# Reading an antibody interface on an NTF2 family protein

An aspartate sits at the end of a helix, presenting its negative charge beside a stretch of strands and loops. This is our site on the target, a nuclear transport factor 2 (NTF2) family protein from Chloroflexota, and our binder is an antibody Fv. Nothing here is measured: every structure and every outcome is a computed prediction.

Target: MTQTESVVQELLALDQERLQAMADNDVDTLNRILSDDLSYVHTSAAVDTKESFTSGIASGRLNYESIVSSNTAVRLYGDDTALVTGNADVRVNGNEFSLQFTDVYIKKDAGWQLVSWHATRLP

Starting design: VH: QVQLQQSGPRLVRPSQTLSLTCAISGDSDKTRAKFYSWIRQSPSRGLEWLGRTLFKVKWTNDYAVSVKSRITVNPDTSRNQFTLQLNSVTPEDTALYYCARRGKGPYILDIWGQGTLVTVSS VL: QSALTQPASVSGSPGQSITISCTGTSSAIGDYNFVSWYQQHPDKAPKVLLYEVSKRPSGVSSRFSGSKSGNTASLTISGLQAEDQADYHCSSYVAFVGYVFGGGTKLTVL

Backbone model:
């Protein structure tokens, strides 16, 4: 596996770990992966910060009963910037829908962190 | 260590309700989401997931389409257990029934009960 | 009908390697990485061997490995031992459906 392929696999695994942490209410894992300056744009156009997002997970305002990504791909820009794109099927607070997303990850001293999630609802 | 211990009757008549209990021991981390499922196994259909109950902030349920109209999974936090109720059973519901817990990995069923063979017969 | 297709049986000799296939749809296997494998000895509950296609829980031997290509996942058992004789089940999680299982594969160690 090349170094580029290894970084791509690392980011795909990290993004999957983040989604699973949302479904598990694993706030400790979310605090590690989410950047302090996160902008999380939901399909409704509502925007969460890292603090409001993790609080939402903990309180059940954001109750992800499942969130399942597919068709995921990584684009690398320089050594410290990556986009993860894909689709997700979501059941949140009893509502089922599909979405298309773009994630932006920035590599920091402690590793890659999510700085932006932007989702559009699919019909 | 987390353990799941099953109980319930082994014989149920057609049209009655099948009722099984799964007792949970050793699952002491109250800060994590809890996911508990019922699965059954028969020679003709193999393993078949029936549904789950999950707790994150409140208990919610998720059921397989094939049994959704007949199934209820109820948590009982005071007794540290959860139950399966399957209404209007037929001989096709004869199976070995398991309860299971979801582990930390995505969609892994890491702890299973010992199994209860339920026969639906007159 | 099982949502995932496995061979009904496979066999091998001690020390050999064997592979068990699990074939599904793009929504069950191809587009997702939620395949798990369970080992079940007679009169015992299933025990997880692998999850996320290829990851091993703590305590599972490295002789068990997994992979996926297209809509087919594979469990490989290397250095086959007598105690590996058991039933093997694949499973996946399908969005809006839940868990689905293969029909199971009986492994005989000759």
């Amino acid at each position: 596996m090349t170094q580029t392929e290894s970084v791509v696999q690392e980011l795909l695994a990290l993004d999957q770990e983040r989604l699973q942490a949302m479904a598990d209410n694993d706030v400790d894992t979310l605090n590690r992966i989410l950047s302090d300056d996160l902008s999380y744009v939901h399909t409704s156009a509502a925007v969460d910060t890292k603090e409001s997002f993790t609080s939402g997970i903990a309180s059940g305002r954001l109750n992800y009963e499942s969130i399942v990504s597919s068709n995921t791909a990584v684009r690398l820009y320089g050594d410290d910037t990556a986009l993860v794109t894909g689709n997700a099927d979501v059941r949140v607070n009893g509502n089922e829908f599909s979405l298309q997303f773009t994630d932006v990850y920035i590599k920091k001293d402690a590793g890659w962190q999510l700085v932006s999630w932007h989702a559009t609802r699919l019909p | 260590q987390v353990q799941l211990q099953q109980s319930g009757p082994r014989l149920v008549r057609p049209s009655q309700t099948l009722s099984l209990t799964c007792a949970i021991s050793g699952d002491s981390d109250k800060t994590r989401a809890k996911f508990y499922s019922w699965i059954r196994q028969s020679p003709s259909r193999g393993l078949e997931w029936l549904g789950r109950t999950l707790f994150k902030v409140k208990w919610t349920n998720d059921y397989a389409v094939s049994v959704k109209s007949r199934i209820t999974v109820n948590p009982d936090t005071s007794r540290n257990q959860f139950t399966l109720q399957l209404n209007s059973v037929t001989p096709e519901d004869t199976a070995l029934y398991y309860c299971a817990r979801r582990g930390k990995g995505p969609y892994i069923l890491d702890i299973w009960g010992q199994g209860t063979l339920v026969t639906v017969s007159s | 009908q099982s949502a995932l297709t496995q061979p009904a049986s496979v066999s091998g000799s001690p020390g050999q390697s064997i592979t068990i296939s699990c074939t599904g749809t793009s929504s069950a296997i191809g587009d997702y990485n939620f395949v798990s494998w369970y080992q079940q000895h007679p009169d015992k509950a299933p025990k997880v061997l692998l999850y996320e296609v290829s990851k091993r829980p703590s305590g599972v031997s490295s002789r068990f490995s997994g992979s996926k290509s297209g809509n087919t996942a594979s469990l490989t058992i290397s250095g086959l031992q007598a105690e590996d004789q058991a039933d093997y089940h694949c499973s996946s999680y399908v969005a809006f459906v839940g868990y689905v299982f293969g029909g199971g594969t009986k492994l005989t160690v000759l």

The prefixes H: and L: mark the binder's heavy and light chains, and unprefixed residues, such as that aspartate, Asp24, belong to the target. Numbering runs sequentially along each chain and follows no antibody scheme. Each variant is made from, and compared with, the best design so far, called the reference.

## CDR-H2 and the third loops

If we built H:Phe55 to Leu, would it bind better than the starting design?

Prediction: Probably not; it falls far short. H:Phe55, in CDR-H2, has no steady contact with the target, yet with leucine no reliable binding pose emerges. The contacts do not explain this, though the ring may support the shape of its loop.

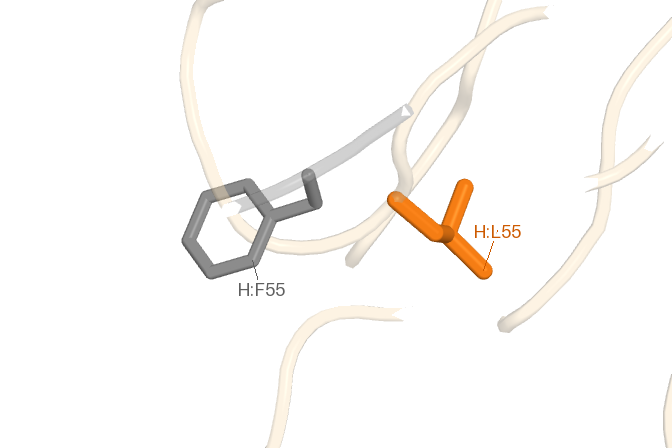
H:Phe55 (gray) to Leu (orange), laid onto the reference pose, with no target residue (blue in other close-ups) near enough to draw. In every panel, a dashed line is a polar contact in that particular model; the text follows the consensus of the predictions, so the two can differ.

True or false: with L:Phe96 to His, the antibody binds less well than the reference?

Prediction: True, far less well. In CDR-L3, the phenylalanine rests against Asp89, Val90 and Glu96, whereas the histidine variant cannot be placed with any certainty. A smaller, more polar ring probably covers these strand residues poorly.

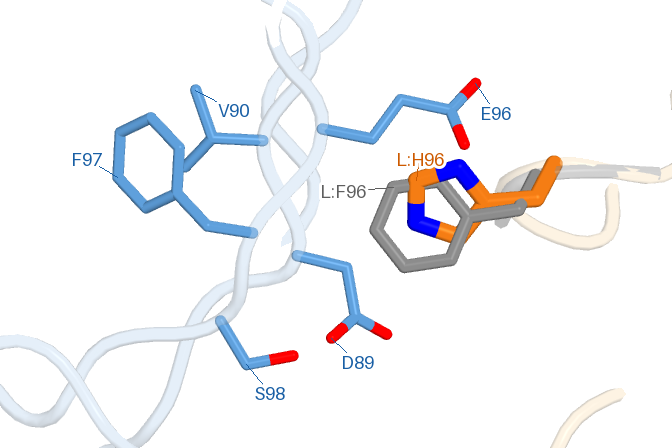
L:Phe96 to His, with Asp89, Val90, Glu96, Phe97 and Ser98.

H:Arg102 to Tyr: good idea or bad idea for binding?

Prediction: Bad idea; expected binding drops sharply. This CDR-H3 arginine forms a salt bridge with Asp24, and the variant has no convincing pose. Neutral tyrosine cannot supply that charge pairing, which is the likely cause.

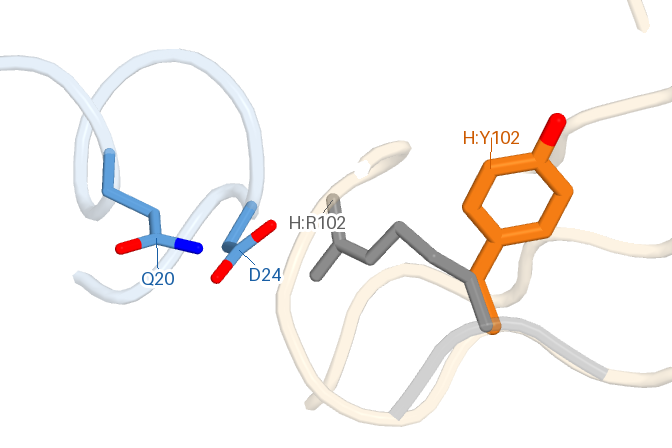
H:Arg102 to Tyr, with Gln20 and Asp24.

## CDR-L1 along the strand

Is L:Tyr32 to Arg an improvement over the reference?

Prediction: No, it is on par. Tyrosine lies along Val68, Ser69 and Ser70 and hydrogen-bonds to Asp89. Arginine keeps the Val68 contact and bonds to the Ser69 backbone, while L:Asp31 comes against Ser70. The exchanges seem to balance, and tyrosine stays.

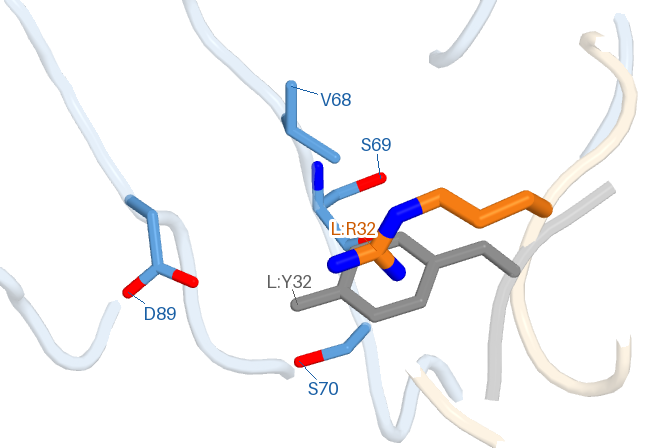
L:Tyr32 to Arg, with Val68, Ser69, Ser70 and Asp89.

## CDR-H2 and CDR-H1 around the helix end

Would H:Val57 to Ser compromise the binder's hold?

Prediction: Yes, probably severely. Valine leans on Ser59 and Gly60; with serine, no dependable arrangement of the complex appears. A small polar side chain may offer too little packing surface here.

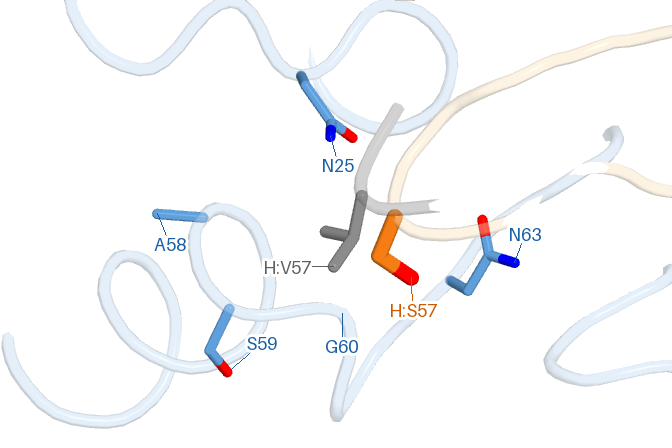
H:Val57 to Ser, with Asn25, Ala58, Ser59, Gly60 and Asn63.

Can we order H:Lys56 to Ser without worrying about losing binding?

Prediction: No, modelled binding falls steeply. Lysine reaches along Asn25 to hydrogen-bond with Asn63 and the backbones of Ala23 and Tyr64. Serine is presumably too short to span the helix end and the adjacent loop, and the variant's pose is unresolved.

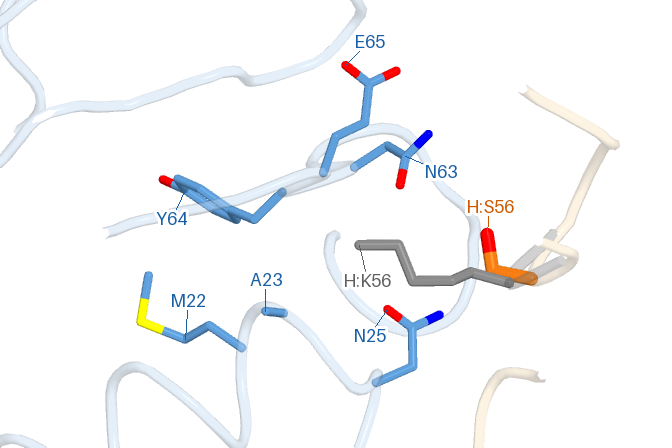
H:Lys56 to Ser, laid onto the reference pose, with target residues including Ala23, Asn25, Asn63 and Tyr64.

Suppose H:Ala33 to Gly were built: would it beat the reference?

Prediction: Probably not; it trails by a wide margin. This CDR-H1 alanine sits against Asp24, and the glycine variant yields no trustworthy pose. Removing the methyl group could both cost packing and loosen the loop.

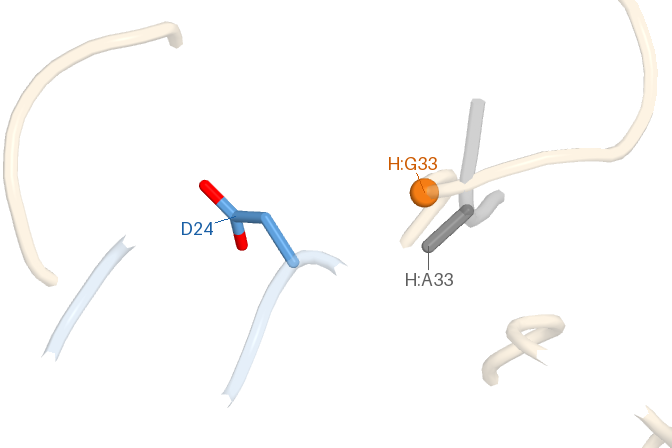
H:Ala33 to Gly, with Asp24.

True or false: H:Phe35 to Tyr weakens binding?

Prediction: False; computed binding improves. Phenylalanine only grazes Ala23 and Asp24. Tyrosine presses against Asp24 and hydrogen-bonds to it and to the Ala23 backbone. The added hydroxyl apparently outweighs the loss of a bond between H:Arg52 and the Glu65 backbone. This variant replaces the starting design as the reference.

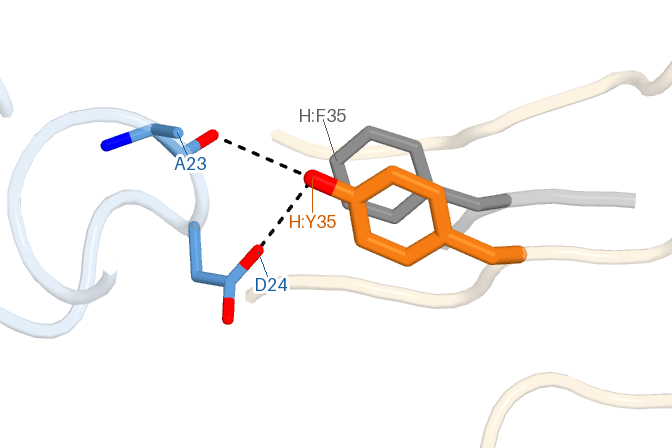
H:Phe35 to Tyr, with Ala23 and Asp24.

## The light-chain loops

What about L:Tyr93 to Arg: good idea or bad?

Prediction: Neither, really; expected binding holds steady. In the reference, this CDR-L3 tyrosine just brushes Ser66, whereas arginine forms a salt bridge with Asp89. Backbone hydrogen bonds also appear between H:Ala33 and Asp24 and between L:Phe96 and Ser66. However, L:Ala95 leaves Asp89, and H:Arg52 comes close to the likewise positive Arg91. Gains and costs may cancel, and the mutation is not kept.

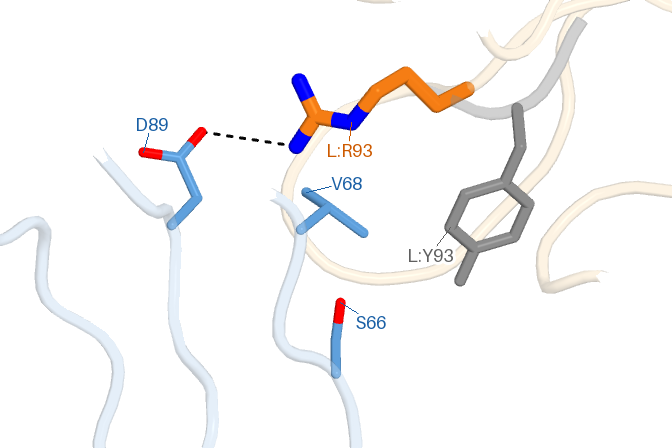
L:Tyr93 to Arg, with Ser66, Val68 and Asp89.

Does L:Ala28 to Asp improve on the reference?

Prediction: Yes, it is an improvement. Neither residue at this CDR-L1 position makes lasting contact with the target, so the contacts offer no explanation. An indirect effect on the loop is possible. L:Asp28 joins H:Tyr35 in the reference.

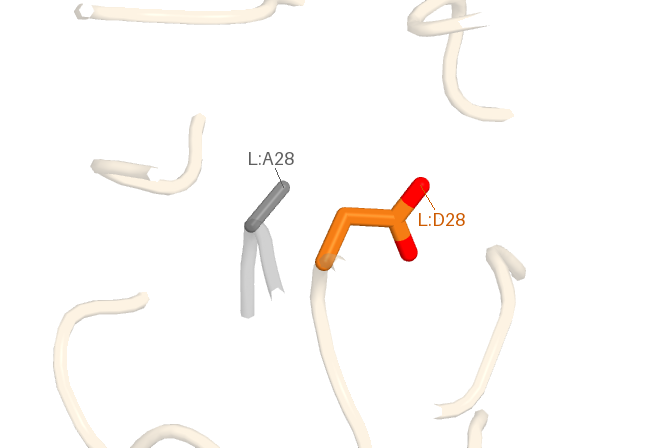
L:Ala28 to Asp, with no target residue near enough to draw.

Is L:Ala95 to Pro likely to loosen the binder's grip?

Prediction: Yes, the modelled grip weakens. Both residues touch Val68 and Asp89, but contacts shift elsewhere. H:Val57 meets Ser59, H:Tyr107 meets Ser66, and H:Asn61 gains a backbone hydrogen bond with Arg91. Meanwhile H:Tyr35 loses its bond to Asp24, H:Pro106 leaves Gln16, and the backbone bond between L:Asp31 and Asn71 disappears. Rigid proline may change how the whole antibody sits, and alanine stays.

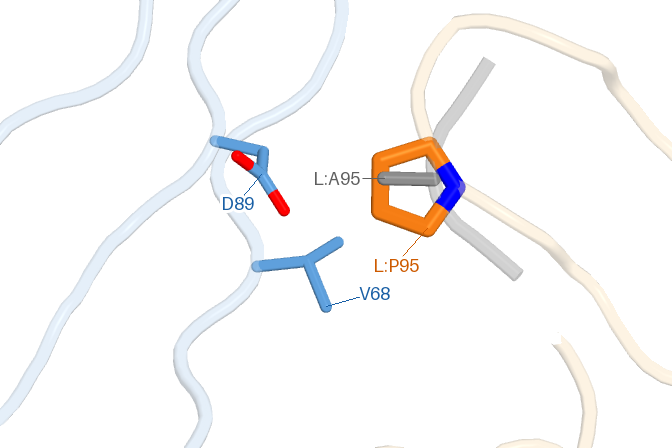
L:Ala95 to Pro, with Val68 and Asp89.

## CDR-H2 between helix and loop

Could we safely order H:Lys56 to Val?

Prediction: No, binding is expected to drop a long way. Lysine here touches Asp24 and Asn25 while bonding to Ala23, Asn63 and Tyr64, and the valine variant has no credible pose. Since polar serine and nonpolar valine both fare badly, the position probably needs lysine's reach and charged tip.

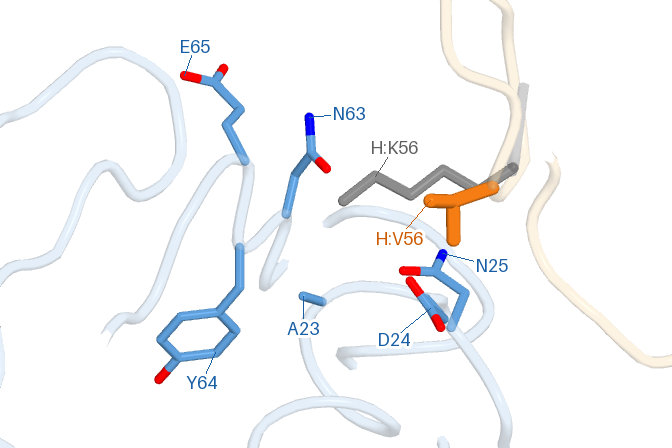
H:Lys56 to Val, laid onto the reference pose, with Ala23, Asp24, Asn25, Asn63, Tyr64 and Glu65.

## CDR-L3 against the strands

Assuming L:Phe96 to Trp were built, would it outdo the reference?

Prediction: Most likely, yes. Tryptophan keeps the contacts with Asp89, Val90 and Glu96 and extends to Arg91. Elsewhere, H:Arg102 settles against Gln20 and L:Asn33 bonds to Thr72, although L:Tyr32 loses its bond to Asp89. Together with the histidine result, this suggests that a broad aromatic face suits the patch. The reference now includes L:Trp96.

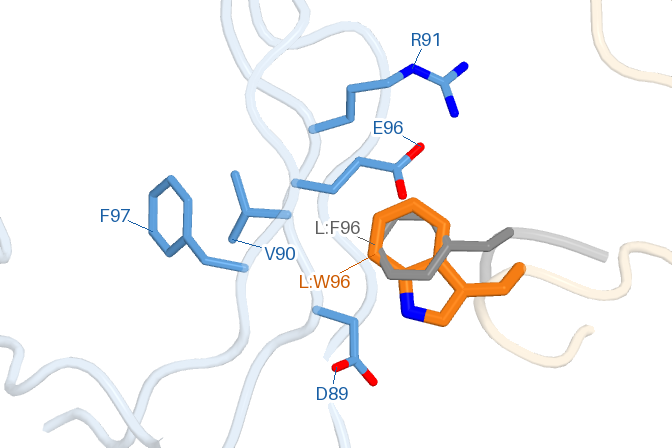
L:Phe96 to Trp, with Asp89, Val90, Arg91, Glu96 and Phe97.

True or false: with tryptophan next door, L:Ala95 to Pro binds less well than the reference?

Prediction: True, and by a large margin. Proline again keeps alanine's contacts with Val68 and Asp89. H:Pro106 replaces H:Arg102 against Gln20, and L:Asp31 loses both its packing and its backbone bond with Asn71. That bond vanishes in both proline variants, which suggests a disturbance reaching CDR-L1. Alanine is retained.

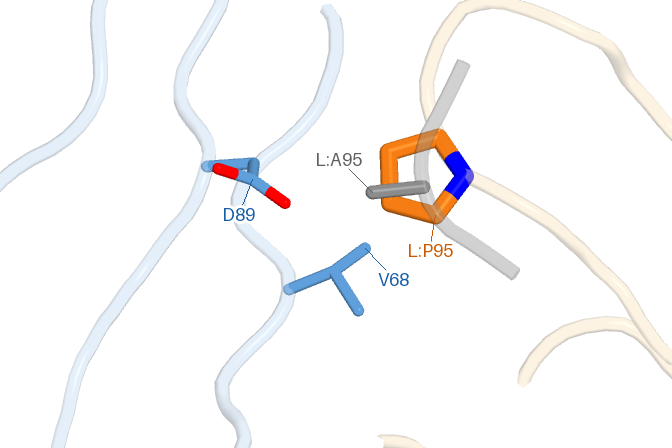
L:Ala95 to Pro, with Val68 and Asp89.

## What this target wants

The best design carries H:Phe35 to Tyr, L:Ala28 to Asp and L:Phe96 to Trp. It is predicted to bind far better than the start, and its interface is modelled with confidence.

Final design: VH: QVQLQQSGPRLVRPSQTLSLTCAISGDSDKTRAKYYSWIRQSPSRGLEWLGRTLFKVKWTNDYAVSVKSRITVNPDTSRNQFTLQLNSVTPEDTALYYCARRGKGPYILDIWGQGTLVTVSS VL: QSALTQPASVSGSPGQSITISCTGTSSDIGDYNFVSWYQQHPDKAPKVLLYEVSKRPSGVSSRFSGSKSGNTASLTISGLQAEDQADYHCSSYVAWVGYVFGGGTKLTVL

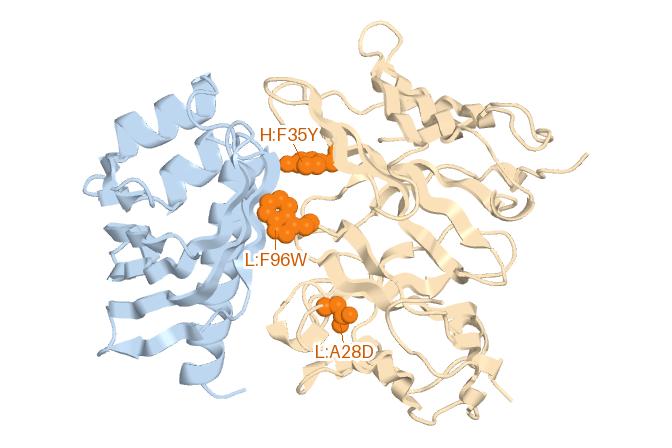
The final complex, with the target pale blue, the binder pale orange and the side chains that differ from the start as orange spheres.

At the helix end, the predictions favor surrounding Asp24 with a positive charge at H:Arg102, a hydroxyl-bearing ring at H:Tyr35 and a methyl group at H:Ala33. Nearby, they favor the long hydrogen-bond donor H:Lys56 and the nonpolar H:Val57.

On the strands, they favor a large aromatic, L:Trp96, over Asp89, Val90, Arg91 and Glu96, with alanine at L:95. L:Tyr32 and L:Tyr93 touch Val68 in the final design, and each tolerates arginine in an earlier one. H:Phe55 and L:Asp28 are preferred despite making no steady contact.

The predictions argue against shortening H:Lys56, trading the charge of H:Arg102 for tyrosine, and placing glycine at H:33, leucine at H:55, serine at H:57, histidine at L:96 or proline at L:95.